# Changes to a nanobody designed against a plasmid stabilization protein

The target was a bacterial plasmid stabilization protein.

Target sequence: MKIIISPRAEKELKKITKIDQIAIARKIRLIKESPVILNEEKLSGYKNIYRVRIGEYRIVYRRTVKEIYIVLIGHRKDIYRLVDQFFR

Starting nanobody (VHH), numbered sequentially along the chain: QVQLQESGGGLVQAGGSLRLSCAASGTISSDYNMGWYRQAPGKEREFVAAILSGGVTDYADSVKGRFTISRDNAKNTVYLQMNSLKPEDTAVYYCAVFKFPFPGSGNNDYWGQGTQVTVSS

This is the structural model for those sequences.
């Protein structure tokens, strides 16, 4: 299973401290490795789009059999705005 | 273009130690991260350890306390000190250079050819 990071998620990740980047990376590895995703929430109104929490951050991704596409990474305070902007 | 050369693999008895080295040829930006992954026969490649450009380290739970990652930025070299080796550590170990806290498609990641580590009981 592949992990792909969108350009938007990449940009947001660069703003985050190295320690928090590690925490996010650990969560993404769990999403890849686990057949059951703890605290995964399907985003209403979008097909195959999910959200998980890690501290103050949210990871929005699309999952298929072959890949995990990281659509957005953002602070919980910003995630609604980022989702609205990305899917507009 | 960056090329990675691993060394230090081999055969060792359980409980023993090995030190892996990975030298990068070419110029690596100071914001790149370095790490080690491994792949046992019939398994997917798995994370072992990473050291980020700022010196923050991360380890897989299975190696924490036994393995230590370090880097020498002047030599563009990353090291993996492996202590208290177990048969389940047997794998091909790959060095990686990556811009984010993990390698991924579209990140201009670099991988070595790998070095075999075999731990006998």
């Amino acid at each position: 299973m592949k992990i792909i990071i969108s350009p938007r998620a990449e940009k947001e990740l660069k703003k985050i401290t190295k320690i928090d980047q590690i925490a996010i990376a650990r969560k993404i590895r769990l999403i890849k490795e686990s057949p059951v995703i703890l605290n995964e929430e399907k985003l209403s109104g979008y097909k195959n789009i999910y959200r998980v929490r890690i501290g103050e951050y949210r990871i929005v991704y699309r999952r298929t059999v072959k890949e995990i596409y990281i659509v957005l990474i953002g602070h919980r305070k910003d995630i609604y705005r980022l989702v609205d902007q990305f899917f507009r | 273009q960056v090329q990675l050369q691993e060394s230090g693999g081999g055969l060792v008895q359980a409980g023993g130690s090995l030190r892996l080295s990975c030298a990068a040829s070419g110029t690596i930006s100071s914001d790149y991260n370095m790490g080690w992954y491994r792949q046992a026969p019939g398994k997917e490649r798995e994370f072992v350890a990473a050291i980020l450009s700022g010196g923050v380290t991360d380890y897989a739970d299975s190696v924490k306390g036994r393995f230590t990652i370090s880097r020498d930025n002047a030599k563009n070299t990353v090291y993996l000190q492996m202590n208290s080796l177990k048969p389940e550590d047997t794998a091909v170990y790959y060095c990686a250079v990556f811009k984010f806290p993990f390698p991924g498609s579209g990140n201009n990641d670099y991988w070595g050819q790998g070095t075999q580590v075999t731990v006998s009981s």

All structures and binding effects described here were computed rather than measured.

## Step 1: F100L and G104L

The prediction was that making F100L and G104L in the binder's CDR3 would greatly improve binding. G104, with no side chain, had only grazed target I3, whereas L104 lay against I3 and I5 on a target strand. L100 kept the phenylalanine's contacts with target E10 and K14 and traded L13 for I5. Nearby, binder F102 reached target L13, while binder S105 met target K2 and formed a backbone-to-backbone hydrogen bond with I3. The leucines may have seated the loop along this hydrophobic strand, though their contributions were not separated. The variant became the parent sequence.

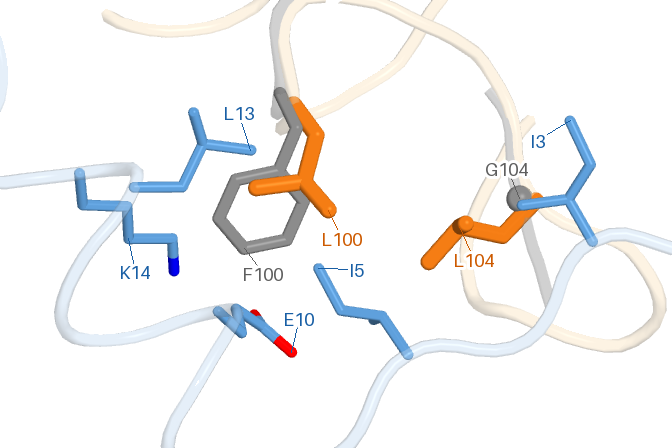
F100L and G104L beside target I3, I5, E10, L13 and K14, with old side chains in gray, new ones in orange and target residues in blue. Here and below, any dashes link polar atoms that lie close in one sampled model; the text follows the consensus of the predictions, so the two can differ.

## Step 2: S53K and D58V

As modelled, the CDR2 changes S53K and D58V probably left the nanobody binding far less tightly than the parent sequence. S53 had hydrogen-bonded to target K18, and D58 had touched target I22 and formed salt bridges with R26 and R29. The variant could not be placed reliably and was discarded. Adding a positive charge and removing a negative one plausibly suited this basic surface poorly.

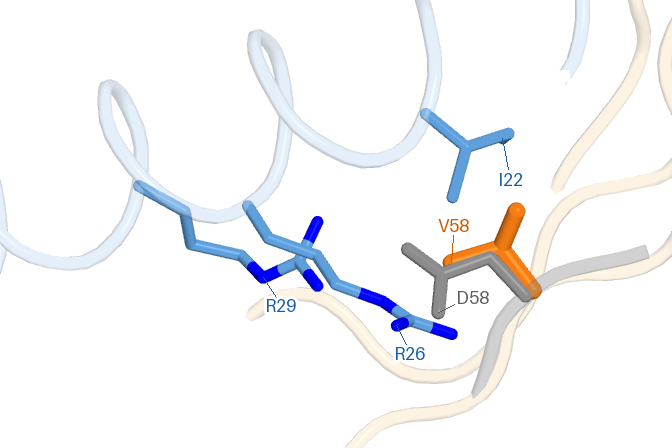
D58V laid onto the parent's pose, near target I22, R26 and R29.

## Step 3: L52V and L100M

Predicted binding after L52V in CDR2 and L100M in CDR3 was worse than that of the parent sequence. V52 still met target K18 and I22, as the leucine had. M100 kept target E10 and K14 but lost I5. The missing hydrophobic contact may explain the decline, although the shorter valine could also have contributed. Neither change was kept.

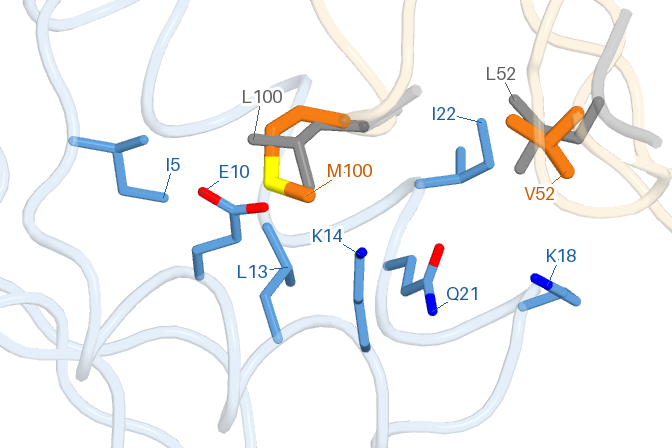
L100M and L52V among target I5, E10, K14, K18 and I22.

## Step 4: L52F and F102W

The computed affinity of the L52F and F102W variant came out far behind that of the parent sequence. L52 had rested against target K18 and I22, and F102 in CDR3 against the nonpolar helical residues L13, A25 and I28. No dependable binding arrangement emerged, so the pair was dropped. Both replacements were bulkier, suggesting that at least one site lacked room.

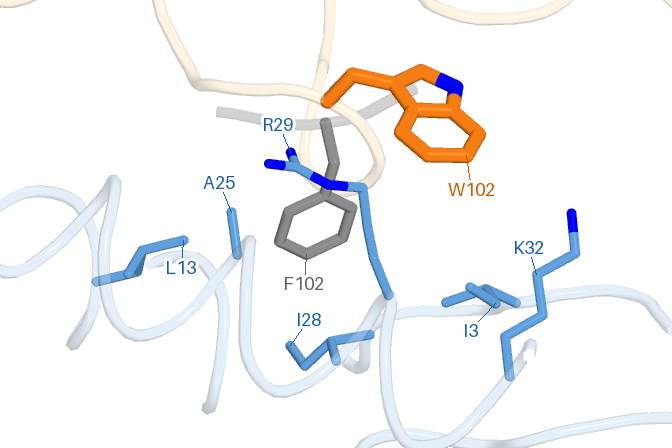
F102W with target I3, L13, A25, I28, R29 and K32.

## Step 5: L100F and L104F

For binding to the target, L100F with L104F was predicted to be strongly unfavorable relative to the parent sequence. Restoring F100 exchanged target I5 for L13. F104 kept target I3 and I5 and also reached L13 and I28, but the side chain of binder S105 lost a hydrogen bond to the I3 backbone. Despite their wider reach, the rings may have crowded the loop. Both leucines stayed.

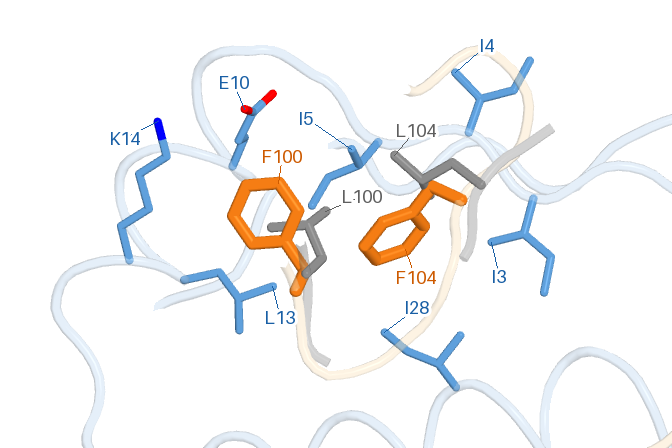
L100F and L104F beside target I3, I5, E10, L13, K14 and I28.

## Step 6: Y59E and F102Y

Making Y59E and F102Y in the parent sequence was expected to compromise binding severely. Y59 in CDR2 had only brushed target R29, and E59 found no lasting partner. Y102 left target L13, A25 and I28 for I3 and R29, while binder S105 lost its contact with target K2 and its hydrogen bonds to I3. The added hydroxyl may have been poorly tolerated in the nonpolar patch, displacing the loop. The variant was set aside.

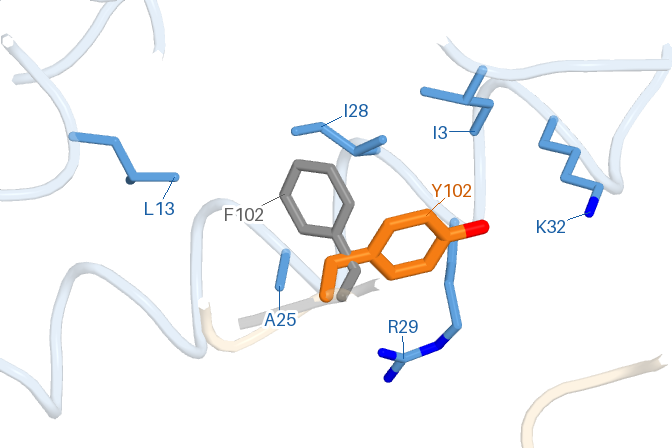
F102Y among target I3, L13, A25, I28 and R29.

## Step 7: F102R and S105R

By the prediction, F102R and S105R in CDR3 probably left the binder holding the target far more loosely than the parent sequence did. F102 had covered target L13, A25 and I28, and S105 had run alongside K2 and I3. The variant had no trustworthy placement and went no further. Arginines likely matched neither the hydrophobic patch nor the positive charges nearby.

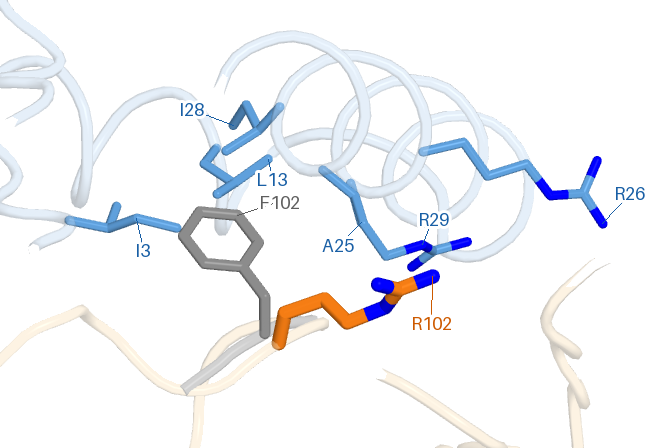
F102R laid onto the parent's pose, near target L13, A25, R26, I28 and R29.

## Step 8: L52N and P101L

Modelled binding after L52N and P101L was far worse than that of the parent sequence. N52 stayed against target K18 and hydrogen-bonded to its backbone, but lost I22. In CDR3, P101 had fitted against target L13, Q21 and A25, whereas L101 met I22 and A25. Binder D58 no longer leaned on target R26, nor binder L100 on target E10. This apparent shift seemed to outweigh any relief from separating the like charges of binder K64 and target R26. The parent sequence was retained.

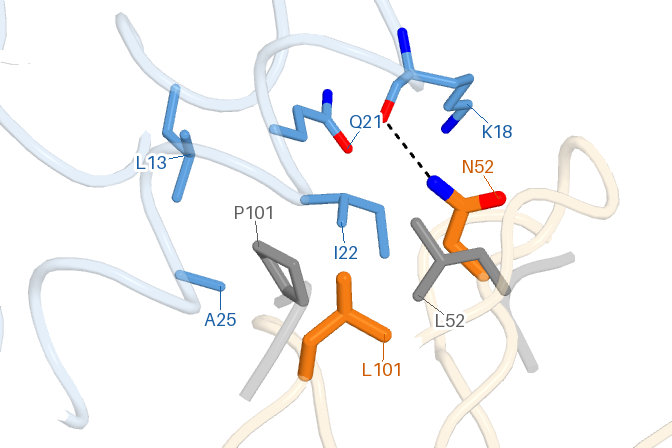
P101L and L52N with target L13, K18, Q21, I22 and A25.

## Step 9: P101L and L104F

Set against the parent sequence, the P101L and L104F variant came out far behind in predicted affinity. L101 kept the proline's partners, target L13, Q21 and A25, and F104 added target I4 to I3 and I5. The losses lay with their neighbors: binder L100 left target K14, and binder F102 left target L13. Extra bulk, or the loss of proline's backbone constraint, may have reshaped CDR3. Neither change was adopted.

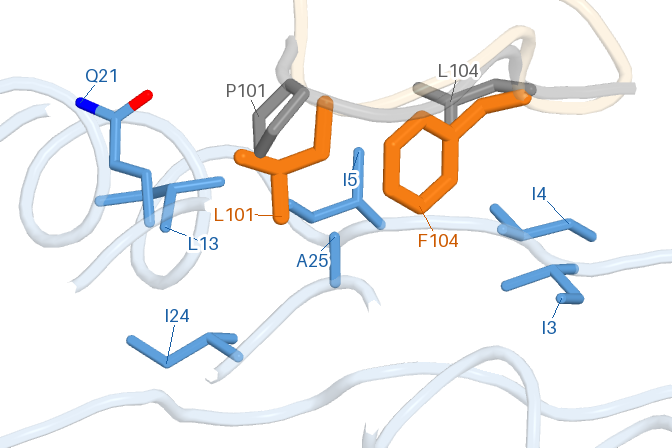
P101L and L104F beside target I3, I4, I5, L13, Q21 and A25.

## Step 10: L52E and F102M

L52E with F102M was computed to be highly unfavorable for binding, and the parent sequence stood. L52 had touched target K18 and I22, and F102 target L13, A25 and I28, but the new complex was too uncertain to assign contacts. Glutamate might have complemented K18 yet covered I22 poorly, and flexible methionine may have filled the ring's place less firmly.

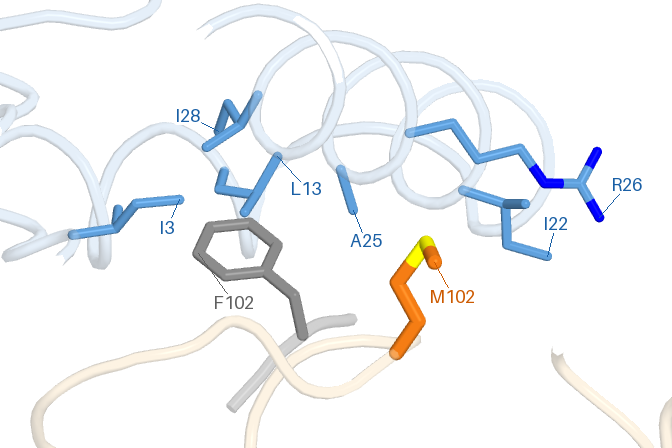
F102M among target I3, L13, I22, A25 and I28.

## Step 11: L100S and L104D

Introducing L100S and L104D into the parent sequence was predicted to compromise binding badly. L100 had lain against target I5, E10 and K14, and L104 against I3 and I5. No convincing complex was obtained, and the pair was rejected. A small polar serine and a charged aspartate presumably could not replace the leucines' hydrophobic cover of the strand.

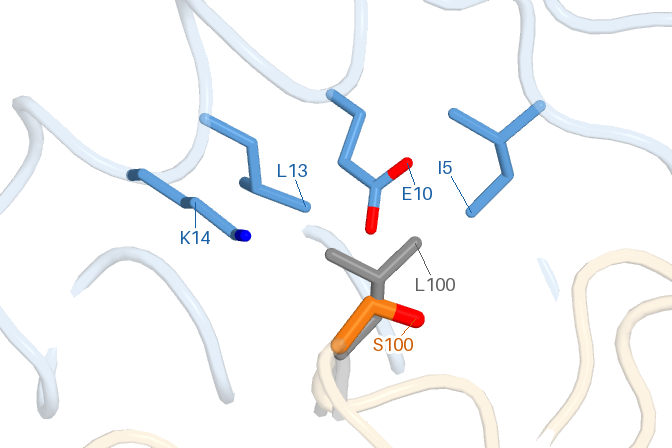
L100S with target I5, E10, L13 and K14.

## Step 12: K99Y and F102L

As modelled, K99Y and F102L in CDR3 probably left the nanobody binding more tightly than the parent sequence. K99 had scarcely reached target K14, whereas Y99 settled against it, plausibly because a neutral ring can lie along a lysine without repulsion. L102 kept target A25 and I28 but gave up L13. Binder D31 in CDR1 gained a salt bridge with target K18. Binder S105 lost its side-chain hydrogen bond to target I3 while keeping the backbone one. Neither change could be credited alone, and both entered the new parent sequence.

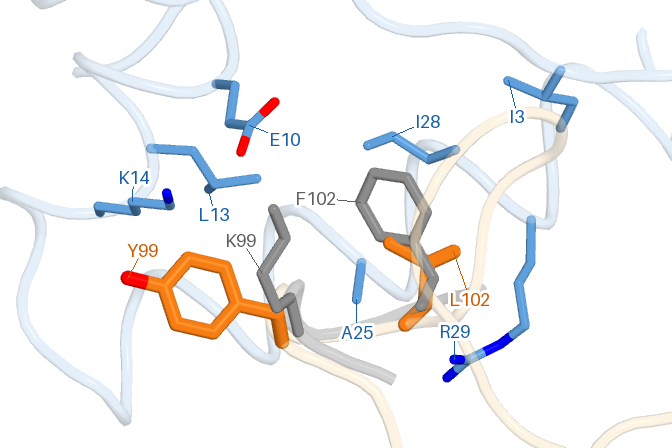
F102L and K99Y beside target L13, K14, A25 and I28.

## Step 13: L52I and L104N

Expected binding after L52I and L104N was far worse than that of the new parent sequence. L52 had contacted target K18 and I22, and L104 target I3 and I5, but the variant's position on the target was unresolved. Polar asparagine seemed ill suited to the strand's isoleucines, though the altered branching at binder position 52 may also have mattered. The variant was discarded.

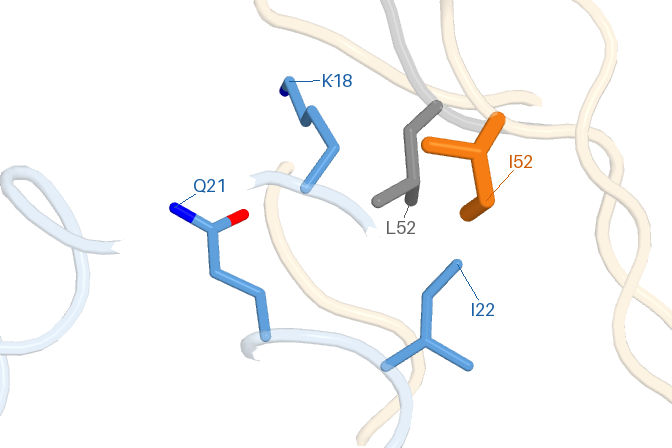
L52I with target K18, Q21 and I22.

## Step 14: L100Q and P101I

The modelled affinity of the L100Q and P101I variant fell far behind that of the parent sequence. Together, L100 and P101 had spanned target I5, E10, L13, K14, Q21 and A25. Without a reliable structure, the cause could only be inferred: glutamine brought polarity to a partly hydrophobic site, and isoleucine removed proline's restraint on the loop. Neither was carried forward.

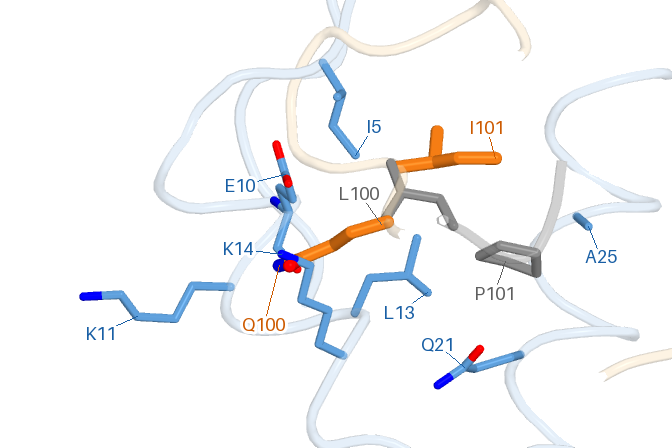
P101I and L100Q laid onto the parent's pose, near target I5, E10, L13, K14, Q21 and A25.

## Step 15: V56T and L104P

Relative to the parent sequence, V56T with L104P was predicted to be very unfavorable for binding. V56 in CDR2 had sat against target K18 and I19, and L104 against I3 and I5. The variant found no credible place on the target and was dropped. Threonine replaced a methyl group with a hydroxyl near hydrophobic I19, and proline may have bent CDR3 away from the strand.

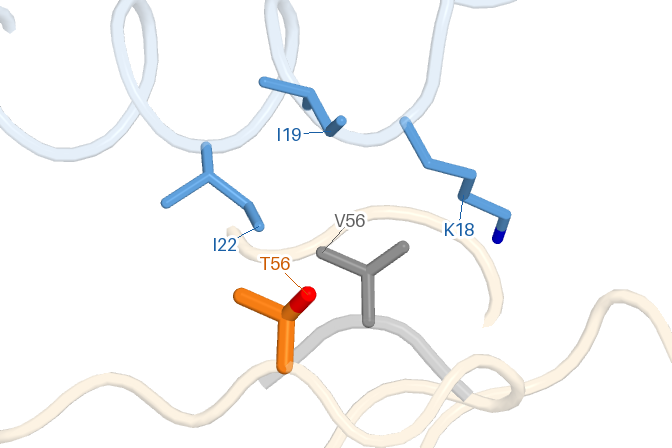
V56T beside target K18, I19 and I22.

## Step 16: L52M and Y99W

The calculations indicated that if L52M and Y99W were made in the parent sequence, binding would probably suffer greatly. M52 retained target K18 and I22, and W99 retained K14. Binder L100 gained target Q21, and the backbone of binder P101 hydrogen-bonded to target R29. However, target K18 lost its salt bridge with binder D31, its hydrogen bond with S53 and its contact with V56. Those losses likely outweighed the gains, and the pair was not kept.

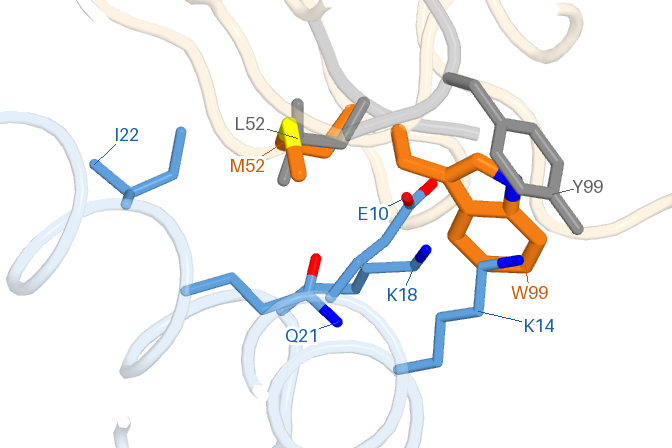
L52M and Y99W among target E10, K14, K18, Q21 and I22.

## Step 17: Y99P and S105Q

By the prediction, Y99P and S105Q probably left the nanobody binding much less tightly than the parent sequence. P99 only skimmed target K14, where the tyrosine had rested. Q105 kept target K2 but lacked the serine's backbone hydrogen bond with I3. Binder L100 gained target L13, while binder D31 lost its salt bridge with target K18. CDR3 seemed to have loosened at both ends of its contact stretch, and the parent sequence stood.

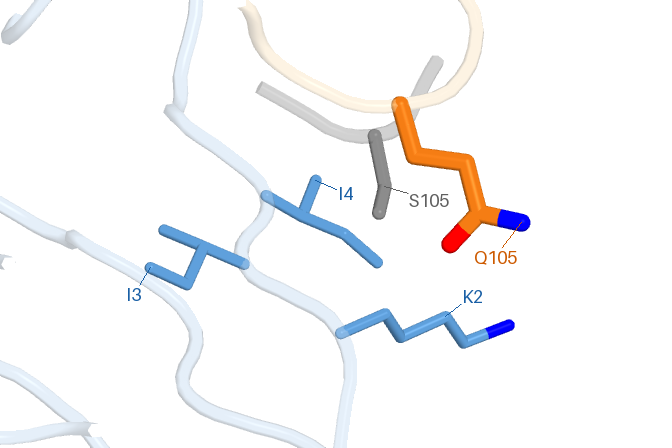
S105Q with target K2, I3 and I4.

## Step 18: S53D and L100I

Computed binding after S53D and L100I was far worse than that of the parent sequence. Despite its complementary charge, D53 hardly reached target K18, to which the serine had hydrogen-bonded. I100 kept target I5, E10 and K14 and added L13. Binder D31 lost its salt bridge with K18, and binder S105 its backbone bond with target I3. These polar losses may explain the result, but could not be traced to either change alone. Neither was kept.

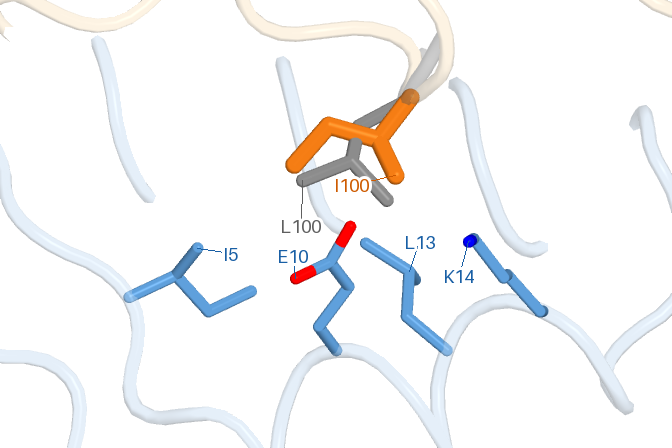
L100I beside target I5, E10, L13 and K14.

## The final design

The best design came from step 12 and carried K99Y, F100L, F102L and G104L. It was predicted to bind far better than the starting nanobody, and its interface was modelled with confidence.

Final sequence: QVQLQESGGGLVQAGGSLRLSCAASGTISSDYNMGWYRQAPGKEREFVAAILSGGVTDYADSVKGRFTISRDNAKNTVYLQMNSLKPEDTAVYYCAVFYLPLPLSGNNDYWGQGTQVTVSS

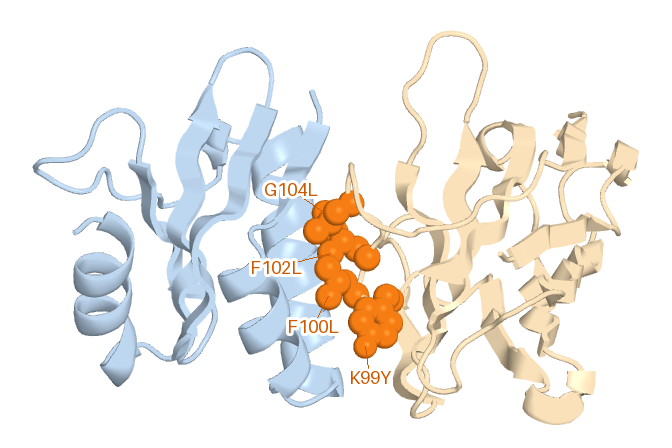
The whole final complex, with the target in pale blue, the binder in pale orange and side chains that differ from the start as orange spheres.

## What the predictions favored

Against the target's strand and adjoining helical surface, the predictions favored medium-sized hydrophobic side chains in CDR3. Binder L104 covered target I3 and I5, L100 linked I5 to E10 and K14, P101 fitted against L13, Q21 and A25, and L102 covered A25 and I28. This stretch was flanked by a neutral aromatic, Y99, against target K14, and by the small S105, whose backbone paired with target I3.

Around the target's basic residues, the favored design combined acidic, small polar and aliphatic side chains. Binder D31 and S53 made polar bonds to target K18, while L52 and V56 flanked it and covered I22 and I19. Binder D58 formed salt bridges with target R26 and R29. In the framework, E44 paired with target K32 and F47 lay against R29, although neither position was varied.

The predictions disfavored variants that put polar or charged residues at binder positions 52, 100, 102 or 104, enlarged those residues to bulkier aromatics, replaced P101, or disturbed the bonds to target K18 or the backbone pairing with I3. Because every step paired two changes, these preferences for single positions remained inferences. Touching more of the target was not enough when established contacts elsewhere were lost.